# Substitutions in a nanobody designed against a Nocardioides XRE family regulator

The site on this XRE family transcriptional regulator from Nocardioides posed a mixed chemical problem. A helix presented greasy side chains among small polar ones, while a neighboring loop exposed backbone groups. A binder had to cover the former without leaving the latter short of hydrogen-bond partners. All structures and binding effects came from a predictive model, and none was measured.

Target sequence (possibly a single domain): MATPEHVLMSDAIFLSMSGEGRRLRERADVSVPEVAAAAGTDVLTLLRWETGQVLPSGSQSMDWARVVHVLRCREPASHDALDGSCPCS

Starting nanobody: QVQLVESGGGLVQAGGSLRLSCAASGITSSITNEGWYRQAPGKERELVAGIHIGNGYTYYADSVKGRFTISRDNAKNTVYLQMNSLKPEDTAVYYCAAYRDTGGYERYWGQGTQVTVSS

Folding the sequences together gives this model.
């Protein structure tokens, strides 16, 4: 069952605001360039999203929202940490 | 420019309640998200609660879930943090933040308001 896009976007925005987007990537041991490529964006934009200096918006940021959703769903203990569904298991 | 002014902080006993307010003025029509952060001495500032203005979705840090509630009065451009069942570990300076969509989102901070919870 796929998570609706508006939920994915809201989750990404709060991962940005909290700084948890960066911590999630670091815990998954994935590099900044790898996530930037998967999200279809450049390294500088990704770093700004991860620190909350710039919030994700628009269709390009939807790809990042899906990337972080996948990374979050791979973590066994983190399914309960955000409001919203995590249907990955 | 956006100016954010927090109020409602103070000294309260453990188990008590406080309600923080953050009034936004200036160019407020482009604010898309607001949040309450806190910073205890020697610690980094952390997001406690957030709200997306357009859809009303909220976020809470695990440490405050069930005790804190964020809400917004859109007519007054004011965001609130209702803090119940306060604990000494909630002691911090609480900051309001707002994000404007100006083609490259800008984050604005208020001056902060001290919350002190005594045992």
């Amino acid at each position: 069952m796929a998570t609706p896009e508006h939920v994915l976007m809201s989750d990404a925005i709060f991962l940005s605001m909290s700084g948890e987007g960066r911590r999630l990537r670091e815990r998954a041991d994935v590099s900044v360039p790898e996530v930037a490529a998967a999200a279809g964006t450049d390294v500088l934009t990704l770093l700004r999203w991860e620190t909350g200096q710039v919030l994700p918006s628009g269709s390009q940021s939807m790809d990042w929202a899906r990337v972080v959703h996948v990374l979050r769903c791979r973590e066994p203990a983190s399914h309960d940490a955000l409001d919203g569904s995590c249907p990955c298991s | 420019q956006v100016q954010l002014v927090e109020s409602g902080g103070g000294l309260v006993q453990a188990g008590g309640s406080l309600r923080l307010s953050c009034a936004a003025s200036g160019i407020t029509s482009s604010i898309t998200n607001e949040g309450w952060y806190r910073q205890a001495p020697g610690k980094e500032r952390e997001l406690v609660a957030g709200i997306h203005i357009g859809n009303g979705y909220t976020y809470y840090a695990d440490s405050v879930k069930g005790r804190f509630t964020i809400s917004r009065d859109n007519a007054k451009n004011t965001v609130y943090l209702q803090m119940n069942s306060l604990k000494p570990e909630d002691t911090a300076v609480y900051y309001c933040a707002a994000y404007r969509d100006t083609g490259g989102y800008e984050r604005y901070w208020g001056q902060g308001t001290q919350v002190t919870v005594s045992s």

Numbering ran sequentially along each chain rather than by an antibody scheme. All substitutions were in the binder, and each trial was made on and compared with the reference, the best design up to that point.

Initially, binder N33 and Y99 lay against target M17 and L55. In the framework, Y37 hydrogen-bonded to the backbone of target M17, and L47 touched target M17 and S18. CDR2 faced the helix, and CDR3 faced the loop.

## Trial 1: Y to L at position 57, T to R at 58, Y to I at 105

These substitutions were predicted to be severely damaging, leaving no reliable binding arrangement. Binder Y57 had hydrogen-bonded to target H6 and touched V7 and S10, while Y105 had covered target L55. Leucine could not make that bond, though any of the changes could have been responsible.

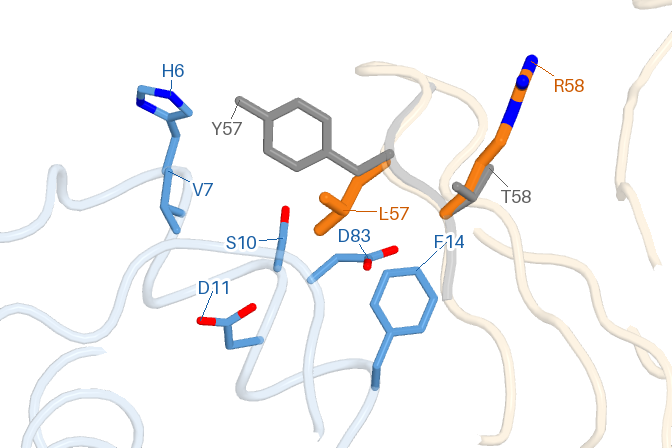
Y to L at 57 and T to R at 58 near target H6, S10 and F14, with old side chains gray, new ones orange and target residues blue. Dashes in these pictures mark polar contacts in a single prediction; the text goes by what most predictions agree on, which may be fewer bonds.

## Trial 2: G to R at position 50, Y to R at 59, Y to Q at 105

The changes were predicted to be harmless but no improvement, and were not kept. Binder R50 reached target M17, R59 retained target F14 while forming a salt bridge with D11, and Q105 still touched target L55. The binder shifted, however, separating its N33 from target M17 and its Y57 from target V7 and S10. Gains and losses may have canceled.

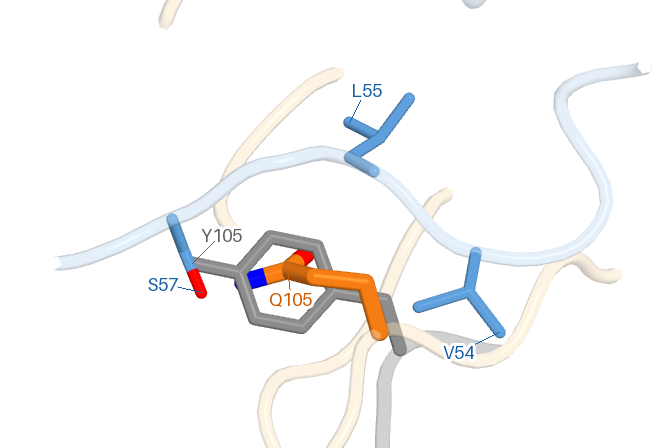
Y to Q at 105 beside target V54, L55 and S57.

## Trial 3: Y to N at position 59, Y to N at 99, Y to R at 105

The modelled interface deteriorated sharply, and no placement was convincing. The tyrosines had covered target F14, M17 and L55. Small, polar asparagines were probably poor replacements against this greasy surface.

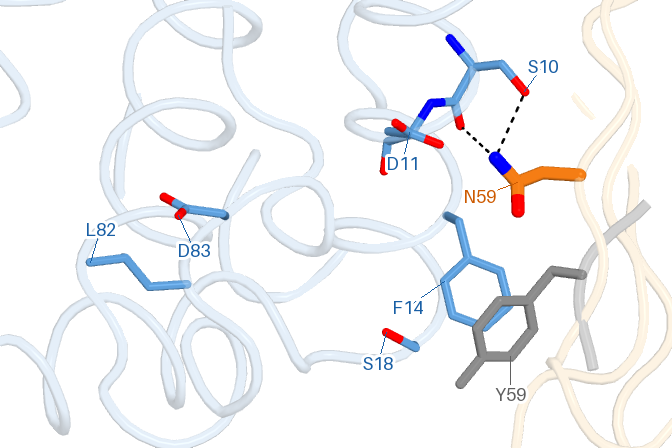
Y to N at 59 near target D11, F14 and S18.

## Trial 4: Y to D at position 57, Y to R at 105, R to H at 107

This set was computed to be highly unfavorable and gave no dependable complex. Binder R107 had hydrogen-bonded to the backbone of target G52, which the shorter histidine may not have reached. Aspartate at 57 also brought negative charge toward the helix bearing target D11.

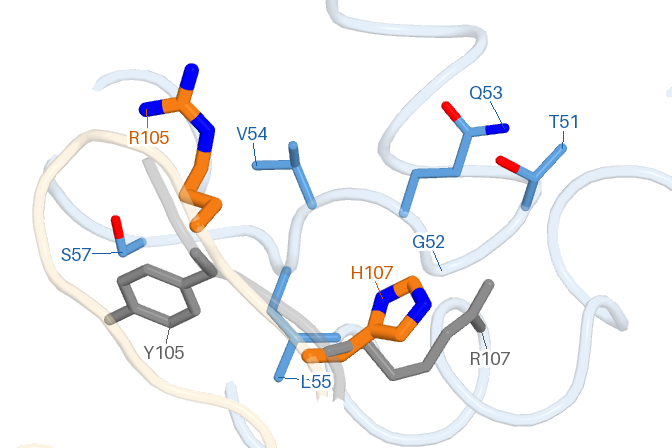
Y to R at 105 and R to H at 107 along target G52 to L55.

## Trial 5: N to F at position 33, T to M at 58, R to N at 107

Considerable harm was predicted, with the binder's position unresolved. Phenylalanine may have crowded the space that binder N33 occupied against target M17 and L55, and the arginine bonding to target G52 was again removed.

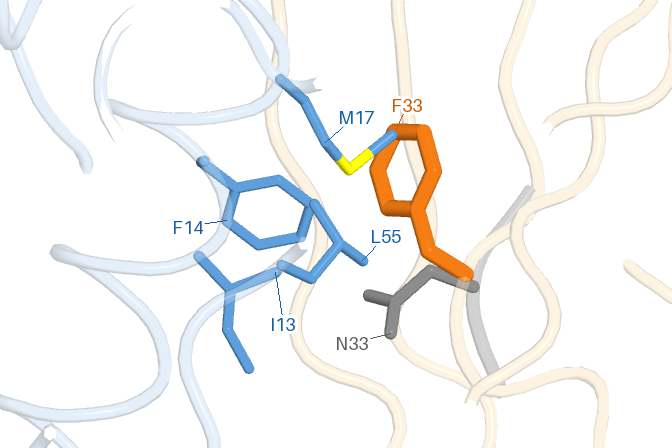
N to F at 33 near target M17 and L55.

## Trial 6: E to M at position 34, H to S at 52, Y to N at 57

The modelled interface improved greatly, and this variant became the reference. Binder N57 hydrogen-bonded to target S10, replacing the tyrosine's contacts with target H6, V7 and S10. Binder M34 only grazed target M17, as glutamate had, and S52 only grazed target F14. Smaller CDR2 side chains may have let the binder settle better, but no substitution was isolated.

In this reference, binder Y99 also hydrogen-bonded to the backbone of target G52.

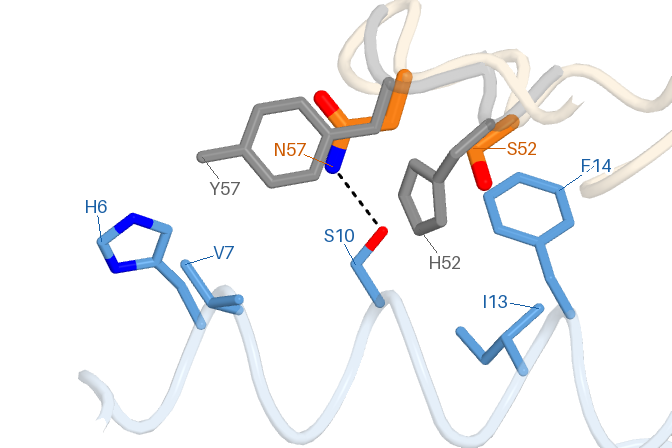
Y to N at 57 and H to S at 52 near target S10, I13 and F14.

## Trial 7: G to H at position 35, Y to G at 59, Y to H at 99

The combination was predicted to be very harmful, and the model could not place the binder with confidence. Glycine at 59 removed the ring covering target F14 and L82. Histidine at 99 lacked the hydroxyl and reach of the tyrosine that had spanned target M17, G52 and L55.

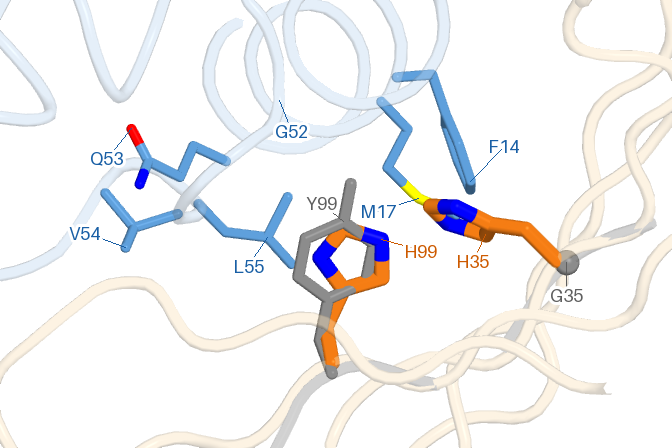
Y to H at 99 and G to H at 35 around target M17, G52 and L55.

## Trial 8: Y to W at position 59, D to E at 101, Y to R at 105

These substitutions were computed to be favorable and were carried forward. Binder W59 lay against target F14 and S18, its broader ring plausibly covering more of the helix. R105 kept the tyrosine's contacts with target L55 and S57 and added a backbone-to-backbone hydrogen bond with L55. Binder E101, like the aspartate, made no persistent contact.

In this reference, binder R107 hydrogen-bonded to the backbones of target T51 and G52, and its own backbone paired with that of target Q53.

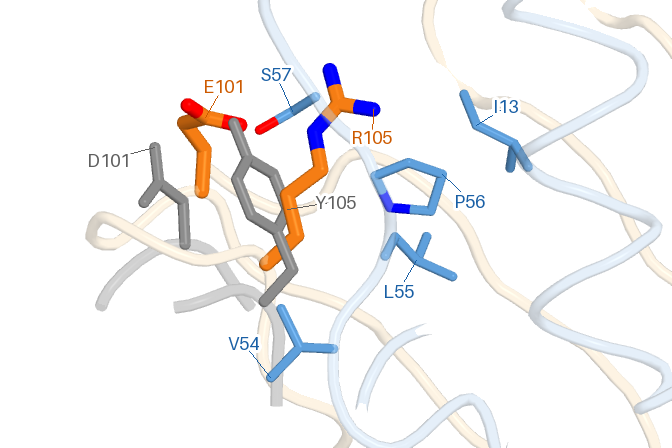
Y to R at 105 and D to E at 101, with target V54, L55 and S57.

## Trial 9: G to F at position 35, Y to H at 99, R to L at 107

A steep deterioration was computed, without a credible bound structure. Both binder side chains that had bonded to target G52 were replaced, and leucine offered no donor. Phenylalanine at 35 may also have crowded target M17.

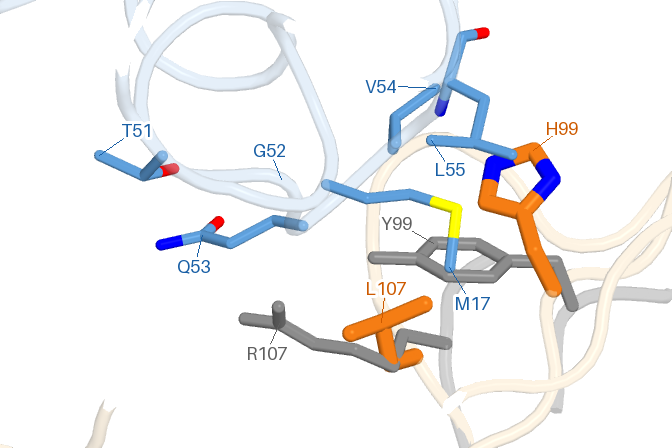
Y to H at 99 and R to L at 107 around target M17 and G52.

## Trial 10: N to V at position 33, G to I at 104, E to N at 106

The variant was computed to be strongly unfavorable, and its orientation was uncertain. Binder N33 had touched target L55, whereas G104 and E106 had merely brushed the loop. Those contacts explained little, although losing glycine may have strained CDR3.

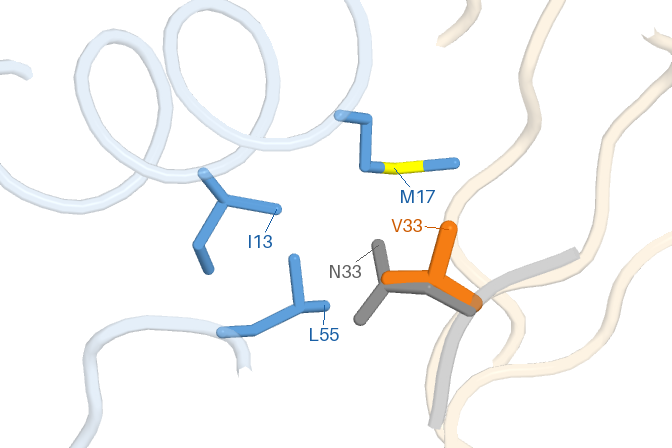
N to V at 33 near target M17 and L55.

## Trial 11: W to Y at position 59, T to Y at 102, R to Y at 105

Here the modelled interface deteriorated markedly. Binder Y59 kept target F14 but lost S18, and Y102 made no lasting contact. Y105 lay against target V54 instead of L55 and S57, losing the backbone bond. Binder Y99 also left target G52, and R107 lost its pairing with target Q53, suggesting that CDR3 had slipped along the loop.

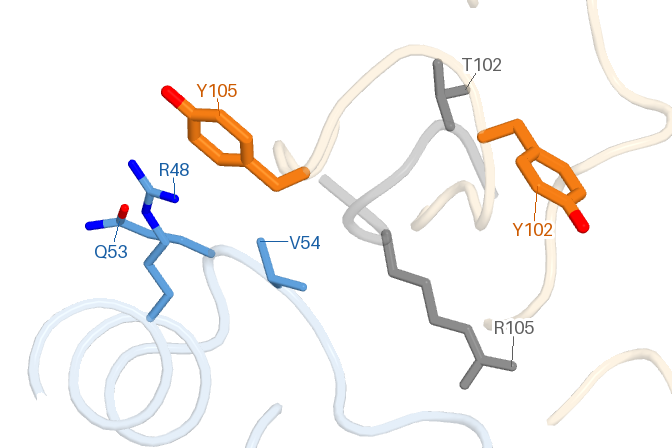
R to Y at 105 and T to Y at 102, with target R48, Q53 and V54.

## Trial 12: N to T at position 57, W to L at 59, R to N at 107

Heavy damage was predicted, and no trustworthy complex emerged. The substitutions removed the amide bonding to target S10, the ring covering target F14 and the long donor reaching target T51 and G52. Each shorter replacement may have fallen short of its partner.

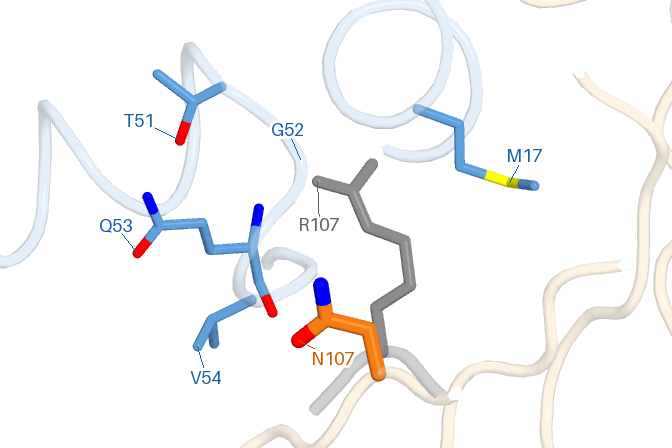
R to N at 107 near target T51, G52 and Q53.

## Trial 13: G to I at position 35, R to W at 105, E to S at 106

This combination was computed to be very unfavorable, with no well-defined binding mode. Isoleucine added bulk where binder G35 had skimmed target M17, and tryptophan may have fitted poorly against target L55 and S57.

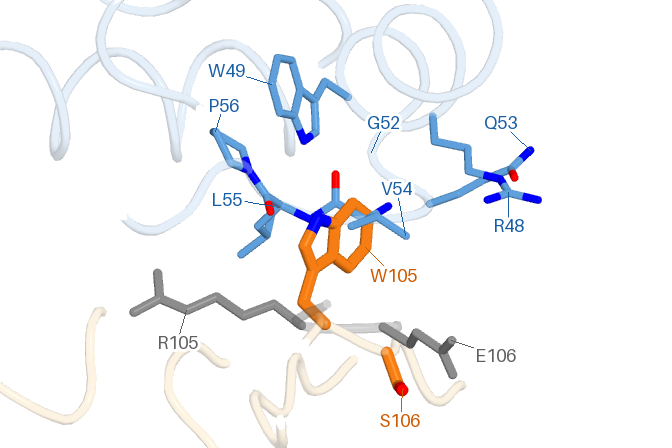
R to W at 105 and E to S at 106 along target Q53, V54 and L55.

## Trial 14: G to I at position 50, N to F at 57, R to I at 105

The modelled interface deteriorated badly, and docking was inconclusive. Phenylalanine at 57 could not hydrogen-bond to target S10. Bulk alone at 50 was an unlikely explanation, since arginine had been tolerated there, but branched isoleucine may have fitted less easily beside target F14 and M17.

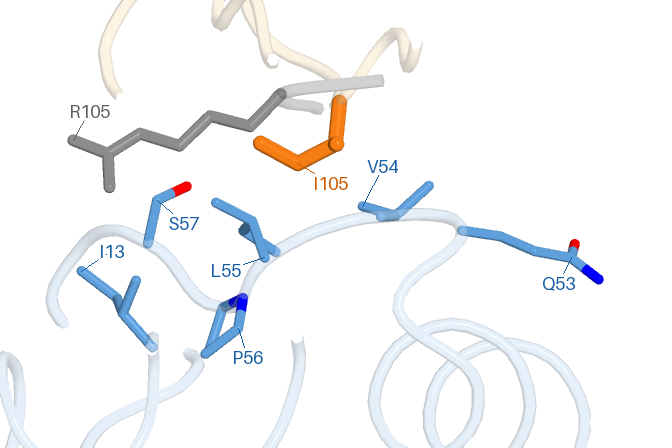
R to I at 105 beside target L55 and S57.

## Trial 15: G to S at position 35, S to L at 52, R to Y at 105

The substitutions were predicted to be highly damaging, leaving the binder's placement in doubt. Tyrosine at 105 had served in earlier references, so the added bulk at 35 and 52, near target M17 and F14, was the likelier cause.

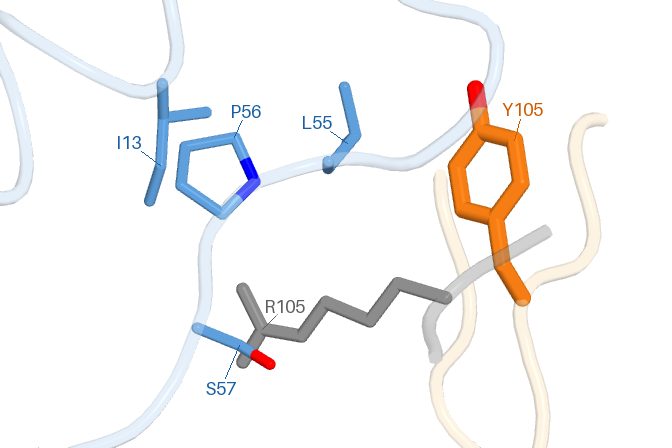
R to Y at 105 beside target L55 and S57.

## Trial 16: G to P at position 50, S to P at 52, R to F at 107

A strongly harmful effect was predicted, with no settled arrangement. The prolines may have distorted CDR2 near target F14, and phenylalanine could not reproduce the arginine's bonds to target T51 and G52.

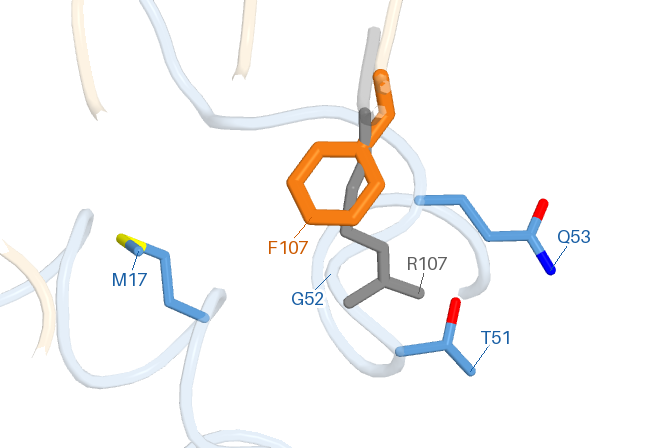
R to F at 107 near target T51, G52 and Q53.

## Trial 17: N to R at position 57, E to Q at 106, R to F at 107

This variant was computed to be decidedly unfavorable and could not be docked reliably. Position 107 again lost its side-chain donor, and arginine at 57 may have been too long to bond with target S10 as asparagine had.

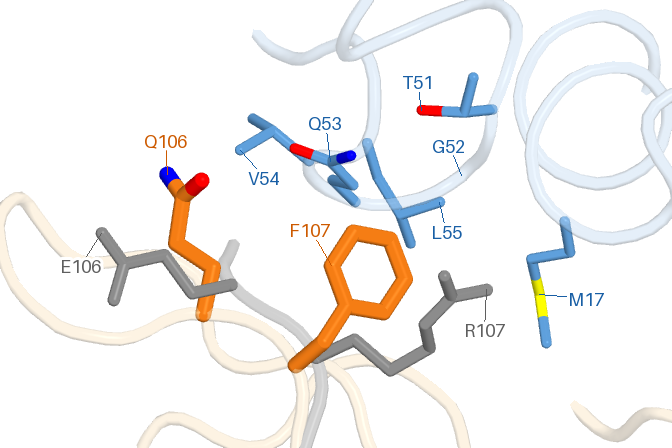
R to F at 107 and E to Q at 106 along target G52, Q53 and V54.

## Trial 18: G to S at position 35, N to D at 57, R to P at 105

The modelled interface deteriorated substantially. The binder adopted a different orientation, with D57 against target L55 rather than S10, P105 against target R22, and S35 still skimming target M17. Proline lacks a backbone NH, which may have prevented the pairing with target L55.

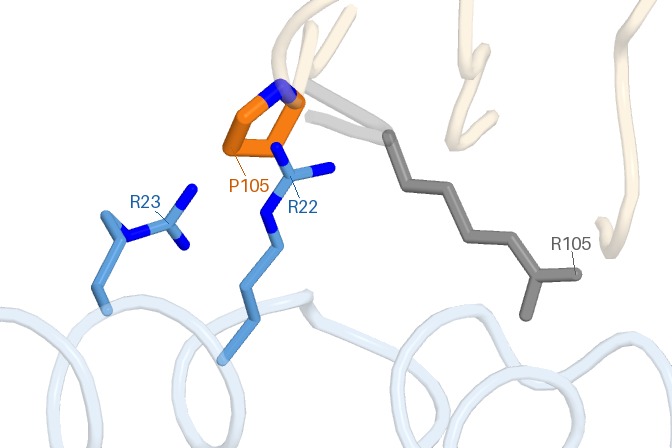
R to P at 105, with target R22 and R23.

## Trial 19: R to S at position 100, T to Y at 102, R to Y at 105

The set was predicted to be advantageous and became the reference. Binder Y105 preserved the backbone bond to target L55 and the contacts with L55 and S57. Binder N33 regained target M17, while R107 lost its bond to target T51. Positions 100 and 102 had no persistent target contact before or after, so contacts explained the gain only partly.

The same two tyrosines had appeared in trial 11. Keeping W59, introducing S100, or both evidently made the difference.

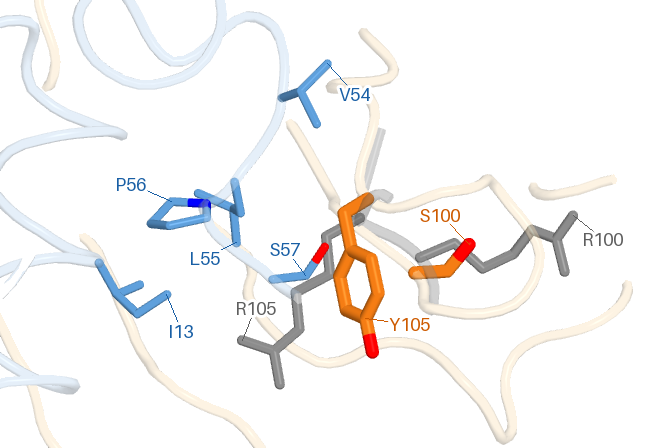
R to Y at 105 and R to S at 100, with target V54, L55 and S57.

## The resulting design

The trial 19 variant was the best overall, with a confidently modelled interface computed to be far more favorable than the starting one. It carried M34, S52, N57, W59, S100, E101 and Y102, with position 105 restored to tyrosine.

Final sequence: QVQLVESGGGLVQAGGSLRLSCAASGITSSITNMGWYRQAPGKERELVAGISIGNGNTWYADSVKGRFTISRDNAKNTVYLQMNSLKPEDTAVYYCAAYSEYGGYERYWGQGTQVTVSS

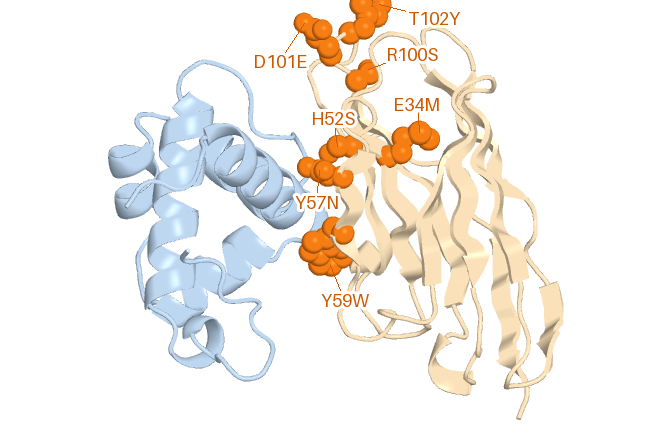
The final complex, with the target pale blue, the binder pale orange and side chains differing from the start as orange spheres.

## What the target asked of a binder

The predictions favored aromatic cover for the greasy surface: binder W59 on target F14 and S18, and Y99 across target M17, G52 and L55. Binder N33 and framework Y37 and L47 completed the enclosure of target M17. At the helix's polar end, the favored designs placed a compact, neutral amide, binder N57, against target S10.

Along the loop, the predictions favored hydrogen bonds to the target backbone, with binder Y99 and R107 bonding to target G52, and the binder backbone at 105 and 107 pairing with target L55 and Q53. Either tyrosine or arginine could serve at 105.

Every variant that replaced binder N33, G35, Y99 or R107 was predicted to be much worse, as were those with a small or aliphatic residue at 59 or with proline in CDR2 or at 105. Because substitutions always came in groups, these patterns indicated what to avoid without establishing the cost of any single change.